# Side-chain replacements in a minibinder for a DUF6881 protein

The starting design is an 84-residue helical minibinder that sets its fourth helix against the DUF6881 domain-containing protein of *Aliiroseovarius crassostreae*. All structures and effects here are computed rather than measured, with each comparison resting on how a prediction rates the interface.

Target sequence: MYYLKITYKQDFDSMSRVQYCEIGDGLYAMRCIEELRNGQFGCASQEHPTGTNGVVLPQGVFPEKDALWSLEGEFTAEEISRDEFYDVWVRVAVNS

Starting design: MSEVLKSLSKKFSPEVAEELFRAMLKVVKEVPPSDSVEEVREKLKYYAKELGVKGVSDKSISSYAFMIGWHPGYRQALEEAAKQ

Backbone model:
Amino acid sequence: MYYLKITYKQDFDSMSRVQYCEIGDGLYAMRCIEELRNGQFGCASQEHPTGTNGVVLPQGVFPEKDALWSLEGEFTAEEISRDEFYDVWVRVAVNS
Amino acid sequence: MSEVLKSLSKKFSPEVAEELFRAMLKVVKEVPPSDSVEEVREKLKYYAKELGVKGVSDKSISSYAFMIGWHPGYRQALEEAAKQ
Repeated sequence: MYYLKITYKQDFDSMSRVQYCEIGDGLYAMRCIEELRNGQFGCASQEHPTGTNGVVLPQGVFPEKDALWSLEGEFTAEEISRDEFYDVWVRVAVNS
Repeated sequence: MSEVLKSLSKKFSPEVAEELFRAMLKVVKEVPPSDSVEEVREKLKYYAKELGVKGVSDKSISSYAFMIGWHPGYRQALEEAAKQ
């Protein structure tokens, strides 16, 4: 299991500015958090795939981690620690 | 105008933006959201070629395919546009 912070270069309202992903077995999303363009956050999980503030859990299979860096251009990605992800998750999921 | 087409039009000529956008619409009509990012990439590459899209690098195609395949908001914008 590993954690990513993905920043999107797209600037329209239905596209989040930042997406935090917990990537689990089979390269599926276990949890995600989105920072929306209005500065609010939403989150989703396997238990609640239609999450808060219109955030939906990605359903597809994530690319192999080594391949991800070759896909950058319209987004950038960085690997983050579990503790970094969890700190954001607690703020978003608890304070909703 | 779709937010996706509007965004593409900031980077590409109107003809290229329209052609790429149509390729993206074909992808979301054919490839379900549960499929892999790699499957989305293969289909986008296929439809971009079929529609004669020029001047868009393979890296850019792959980056757009990532957003279609992984970001539900990006895909939802395309799905809304695909409704006629």

From helix 4, binder F66 and W70 reach into largely hydrophobic patches on either side of target F62, while binder M67, H71 and Y74 gather around target M15. Helix 1 meets target Q10, D11, F12 and E74, and binder P33, S36 and V37 follow the target loop from Q59 to P63.

## P32S

This variant is a poorer predicted binder than the starting design. Neither proline nor serine at this loop position keeps a steady hold on the target, but nearby binder S36 and V37 lose their contacts with target V61, including a backbone hydrogen bond. Proline's rigidity probably helps shape the loop for that pairing.

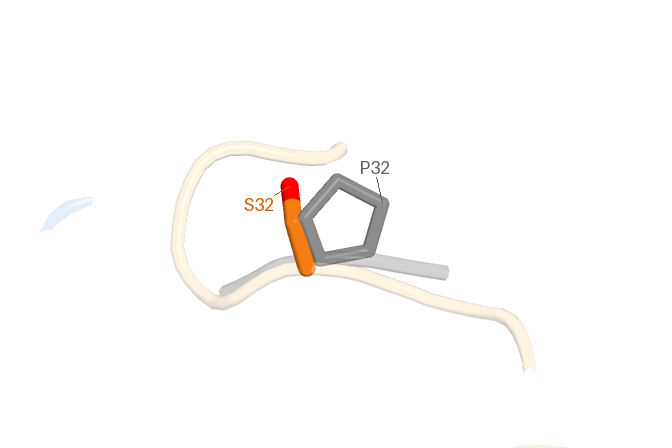
P32S, with the old side chain in gray and the new in orange; target residues, blue in close-ups, are too distant to appear. Each close-up shows one of several predicted models, with close polar atoms joined by dashes; the text counts only contacts that most of the models share.

## F66Y

Tyrosine at this helix 4 position is predicted to bind far worse. The ring still meets target P63, L68, L71 and F75 but loses I6, Y8 and F62, and the binder's contacts with target V61 also go. The added hydroxyl seems to keep the ring from settling into a nonpolar pocket.

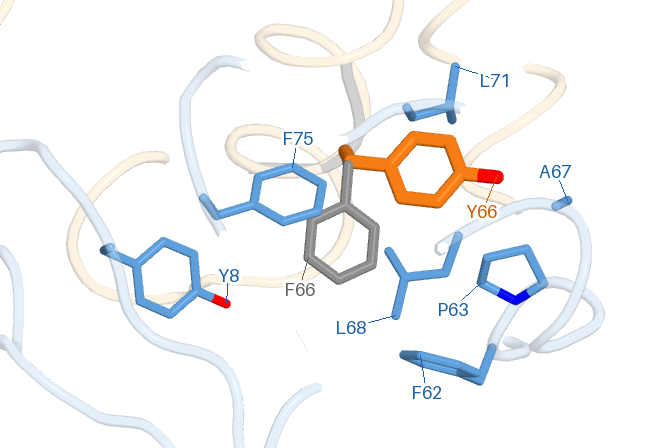
F66Y among target Y8, F62, P63, L68, L71 and F75.

## S36V

The variant comes out behind in the prediction. Valine rests against target V61 as the loop serine does, but binder S63 loses both hydrogen bonds to the target backbone and binder F66 leaves target Y8. A branched side chain here may shift how the binder sits.

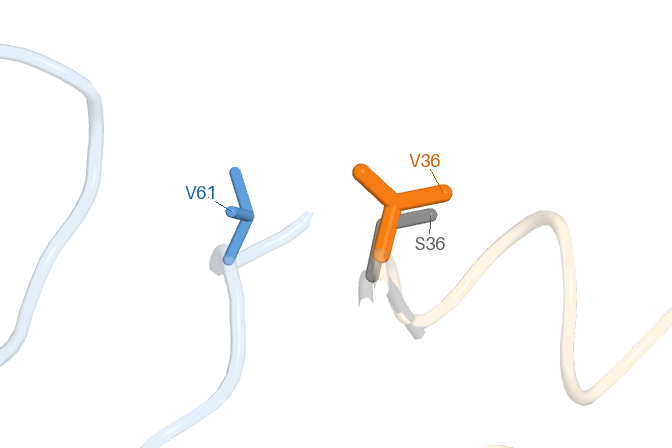
S36V beside target V61.

## A77E

This replacement gives a better predicted binder and becomes the current lead. Alanine in helix 5 only grazes target F12 and S14, whereas glutamate lies against both and hydrogen-bonds to S14. Elsewhere, binder Y64 gains a hydrogen bond to target E74, and binder W70 loses one to target Q19. The longer, polar side chain plausibly helps by extending the interface.

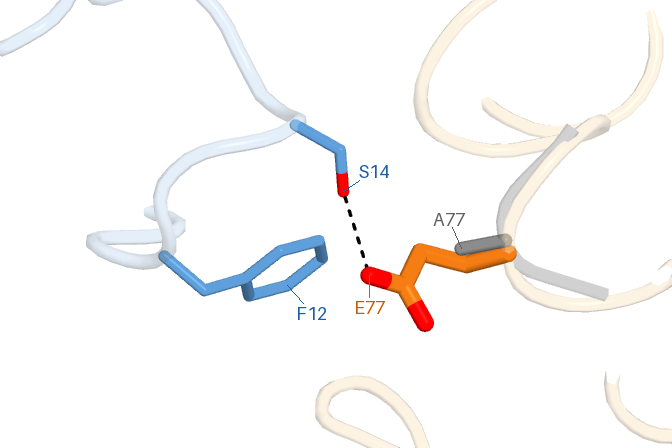
A77E with target F12 and S14.

## G73K

Added to the current lead, G73K is predicted to bind worse. Glycine in helix 5 scarcely reaches target S14; lysine contacts it and forms a salt bridge with target E34, while binder E77 loses its packing against S14. Crowding around that serine may outweigh the new charge pair.

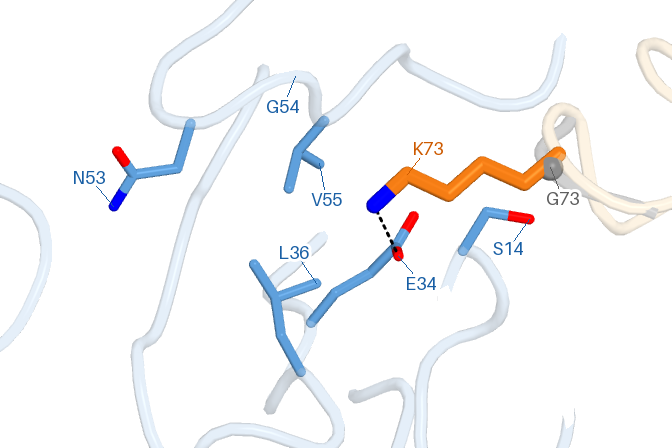
G73K near target S14, E34 and L36.

## E77G

Glycine here falls behind the current lead in the prediction. Position 77 gives up its contacts with target F12 and S14, hydrogen bond included, which supports the idea that glutamate's reach matters. Glycine may also make helix 5 less stable.

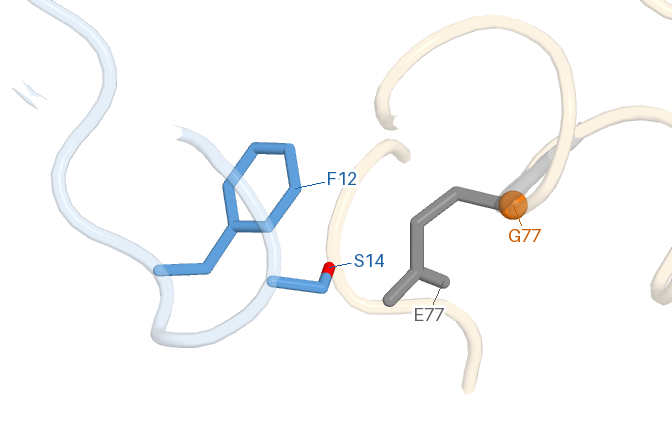
E77G opposite target F12 and S14.

## H71N

The result is a far poorer predicted binder. In the loop after helix 4, asparagine keeps histidine's contacts with target Y8 and M15 and its hydrogen bond to S16. The contacts therefore do not explain the drop, though the ring may fill this space better than an amide.

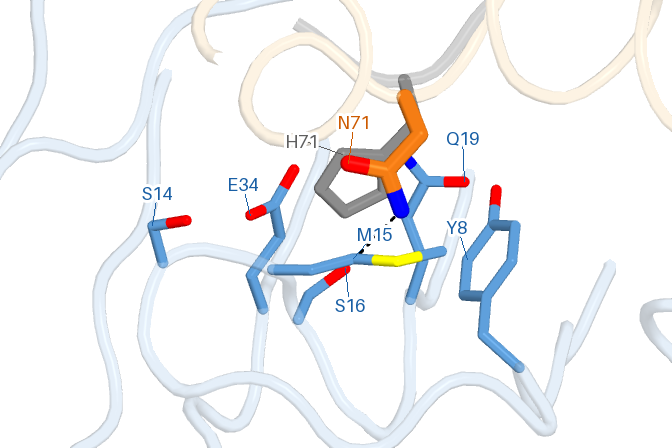
H71N surrounded by target Y8, M15, S16, Q19 and E34.

## K11N

This variant is predicted to bind worse than the current lead. Lysine in helix 1 forms a salt bridge with target E74, which the shorter, neutral asparagine hardly reaches. Binder Y64 also loses its hydrogen bond to E74, and binder M67 and Y74 part from target Q10. A long, positive side chain appears to suit this spot.

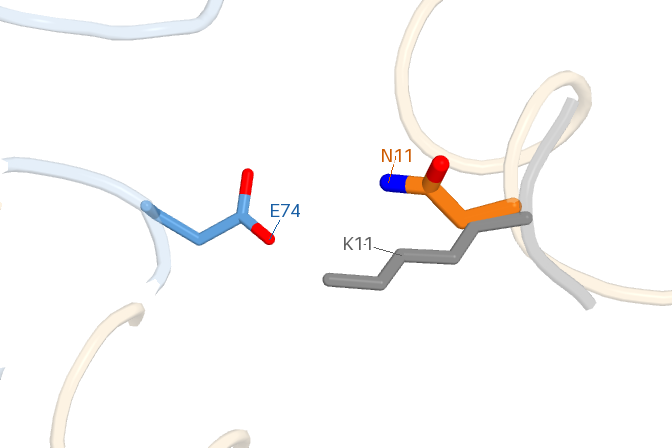
K11N facing target E74.

## K45L

Leucine comes out ahead in the prediction, so the current lead now carries K45L/A77E. Neither residue at this helix 3 position makes lasting contact with the target, and the only interface change is that binder E77 stops touching target F12. That does not account for the gain; leucine might steady the binder's own fold.

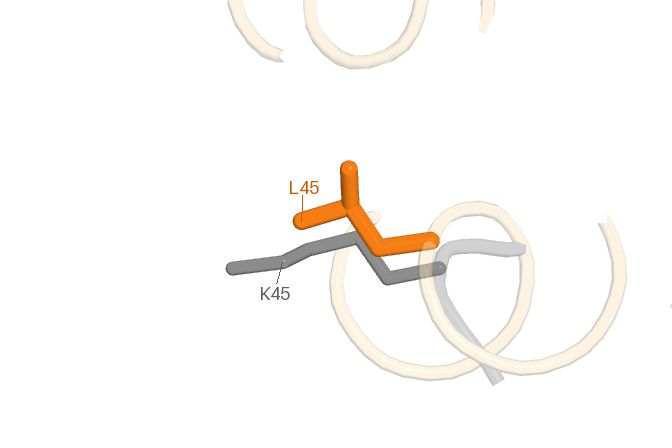
K45L, with no target residue near enough to be drawn.

## W70G

Against the new lead, W70G is predicted to bind far worse. Tryptophan in helix 4 covers target C21, I23, A29, P58, G60 and F62, whereas glycine offers only a backbone hydrogen bond to target Q19. Leaving this broad hydrophobic patch unfilled is the likely cost.

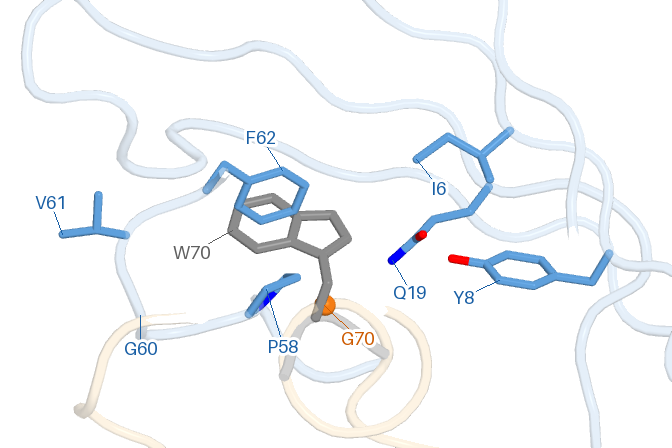
W70G with target Q19, P58, G60 and F62.

## Y74M

Predicted binding is about the same, and the current lead keeps its tyrosine. Methionine in helix 5 retains target M15 but loses Q10 and F12, while binder V4 picks up a contact with F12. The ring seems dispensable, perhaps because V4 compensates.

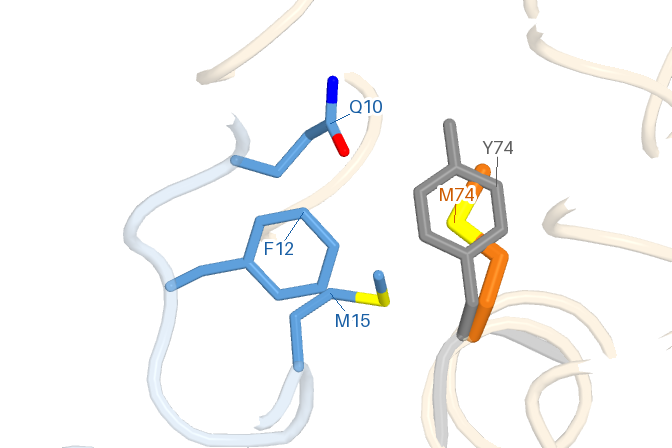
Y74M alongside target Q10, F12 and M15.

## V37K

Lysine makes a far poorer predicted binder. Valine in helix 3 touches target P63 and shares a backbone hydrogen bond with target V61. Lysine keeps P63 and bonds to the backbone of target Q59, but the V61 bond disappears, as does the one between binder P33 and target G60. The longer side chain probably disturbs the close approach of the two backbones.

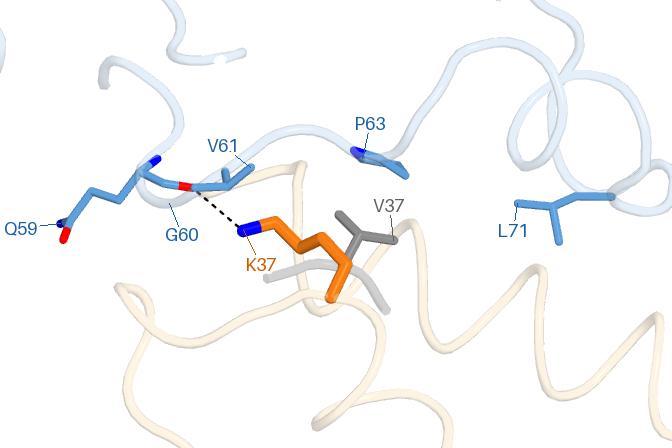
V37K near target Q59, G60, V61 and P63.

## M67L

This variant comes out roughly level in the prediction and is not carried forward. Leucine in helix 4 preserves the contacts with target Y8, Q10 and E74 and trades M15 for F75. A hydrophobic side chain of similar size apparently serves equally well.

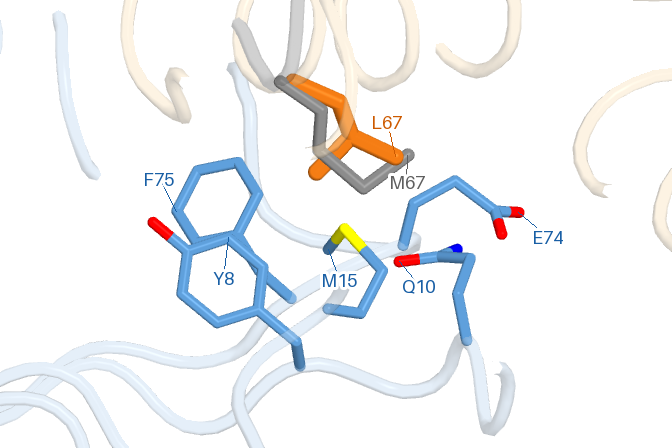
M67L among target Y8, Q10, M15, E74 and F75.

## S63Y

The prediction puts S63Y far behind the current lead. Serine in helix 4 hydrogen-bonds to the backbone of target L71 and E74. Tyrosine gives up those bonds for one to target Q10 and lies against Q10, E74 and F75, while binder V37 loses its backbone bond to target V61. The ring may be too bulky to fit without moving the binder.

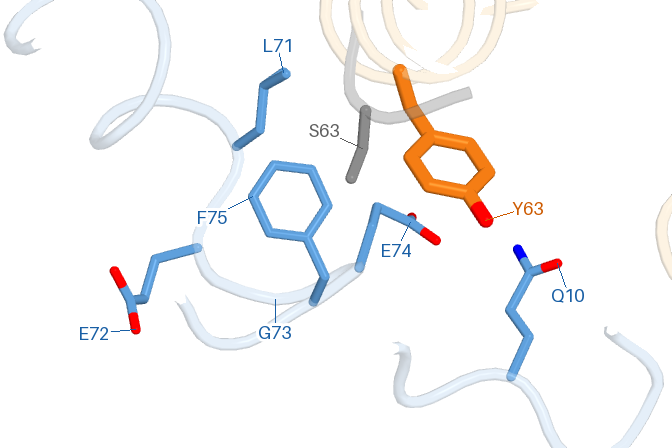
S63Y with target Q10, L71, E74 and F75.

## P33G

Predicted binding barely changes, so the current lead stands. Glycine loses proline's contact with target Q59 but preserves the backbone hydrogen bond to target G60. At this loop position the backbone seems to matter more than the side chain.

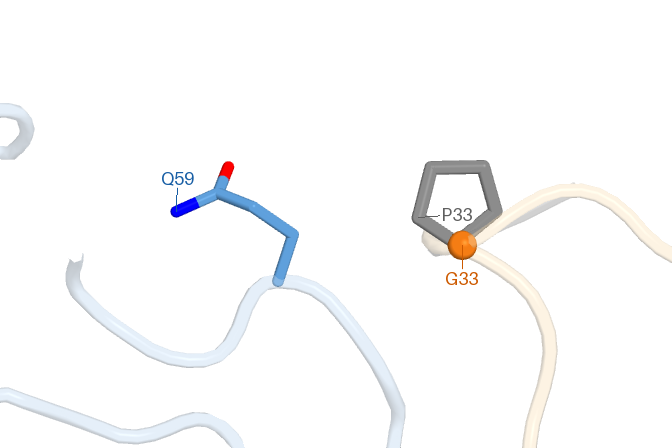
P33G next to target Q59.

## V37L

Leucine at position 37 is predicted to bind far worse. It still touches target P63, but the backbone bond to target V61 is lost, along with binder S36's contact there. Since lysine and leucine both break this bond, size or shape is a likelier cause than charge.

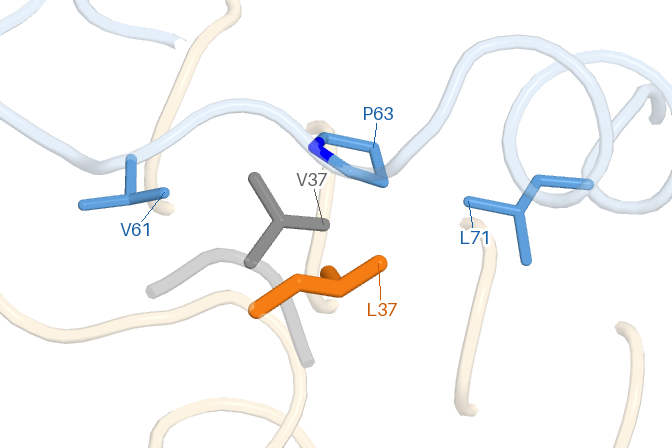
V37L beside target V61, P63 and L71.

## M67W

This variant is a poorer predicted binder than the current lead. Tryptophan keeps target Y8, Q10 and E74, exchanges M15 for F12 and adds a hydrogen bond to the E74 backbone. However, binder E3 leaves target F12, binder F66 leaves target L71, and binder E77 loses its bond to target S14. Given that leucine is tolerated, the larger ring probably unsettles its neighbors.

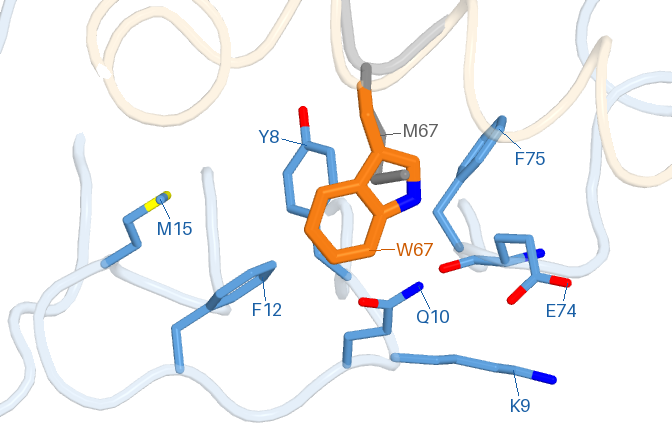
M67W among target Y8, Q10, F12, M15 and E74.

## The final design: K45L/A77E

The best design overall carries K45L/A77E. It is predicted to bind far better than the starting design, and its interface is modelled with confidence.

Final design: MSEVLKSLSKKFSPEVAEELFRAMLKVVKEVPPSDSVEEVREKLLYYAKELGVKGVSDKSISSYAFMIGWHPGYRQELEEAAKQ

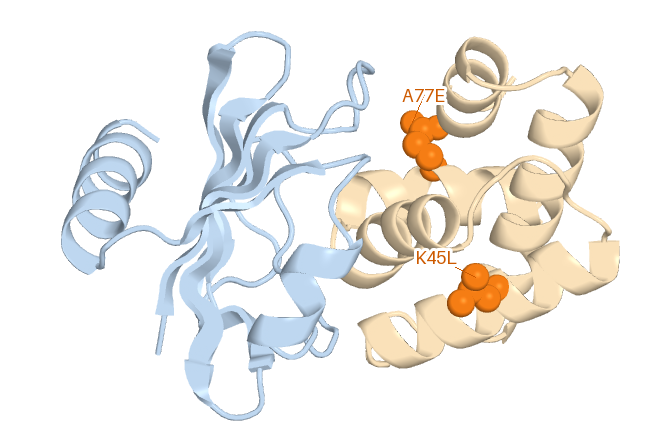
The final complex, with the target in pale blue, the binder in pale orange and the K45L/A77E side chains as orange spheres.

## What this target wants from a binder

The predictions favor a hydrophobic center built on binder F66, in the pocket lined by target I6, Y8, F62 and L68, and binder W70, over target C21, I23 and A29. They also strongly prefer histidine to asparagine at binder position 71. Position 67 suits a medium-sized hydrophobic residue, either methionine or leucine.

Around that center, the predictions favor compact residues that allow hydrogen bonds to the target backbone: binder S63 and V37, with P32 and S36 retained in the loop. At the edges, they favor binder K11 opposite target E74 and binder E77 reaching target S14. Leucine at binder position 45 helps without steady target contact, while positions 33 and 74 tolerate glycine and methionine, respectively.

The modelled outcomes argue against a hydroxyl on binder F66, removal of the W70 ring, and the bulkier residues tried at binder positions 37, 63, 67 and 73. Several of those add a hydrogen bond or salt bridge and still come out behind, so a new contact should be weighed against the ones it displaces.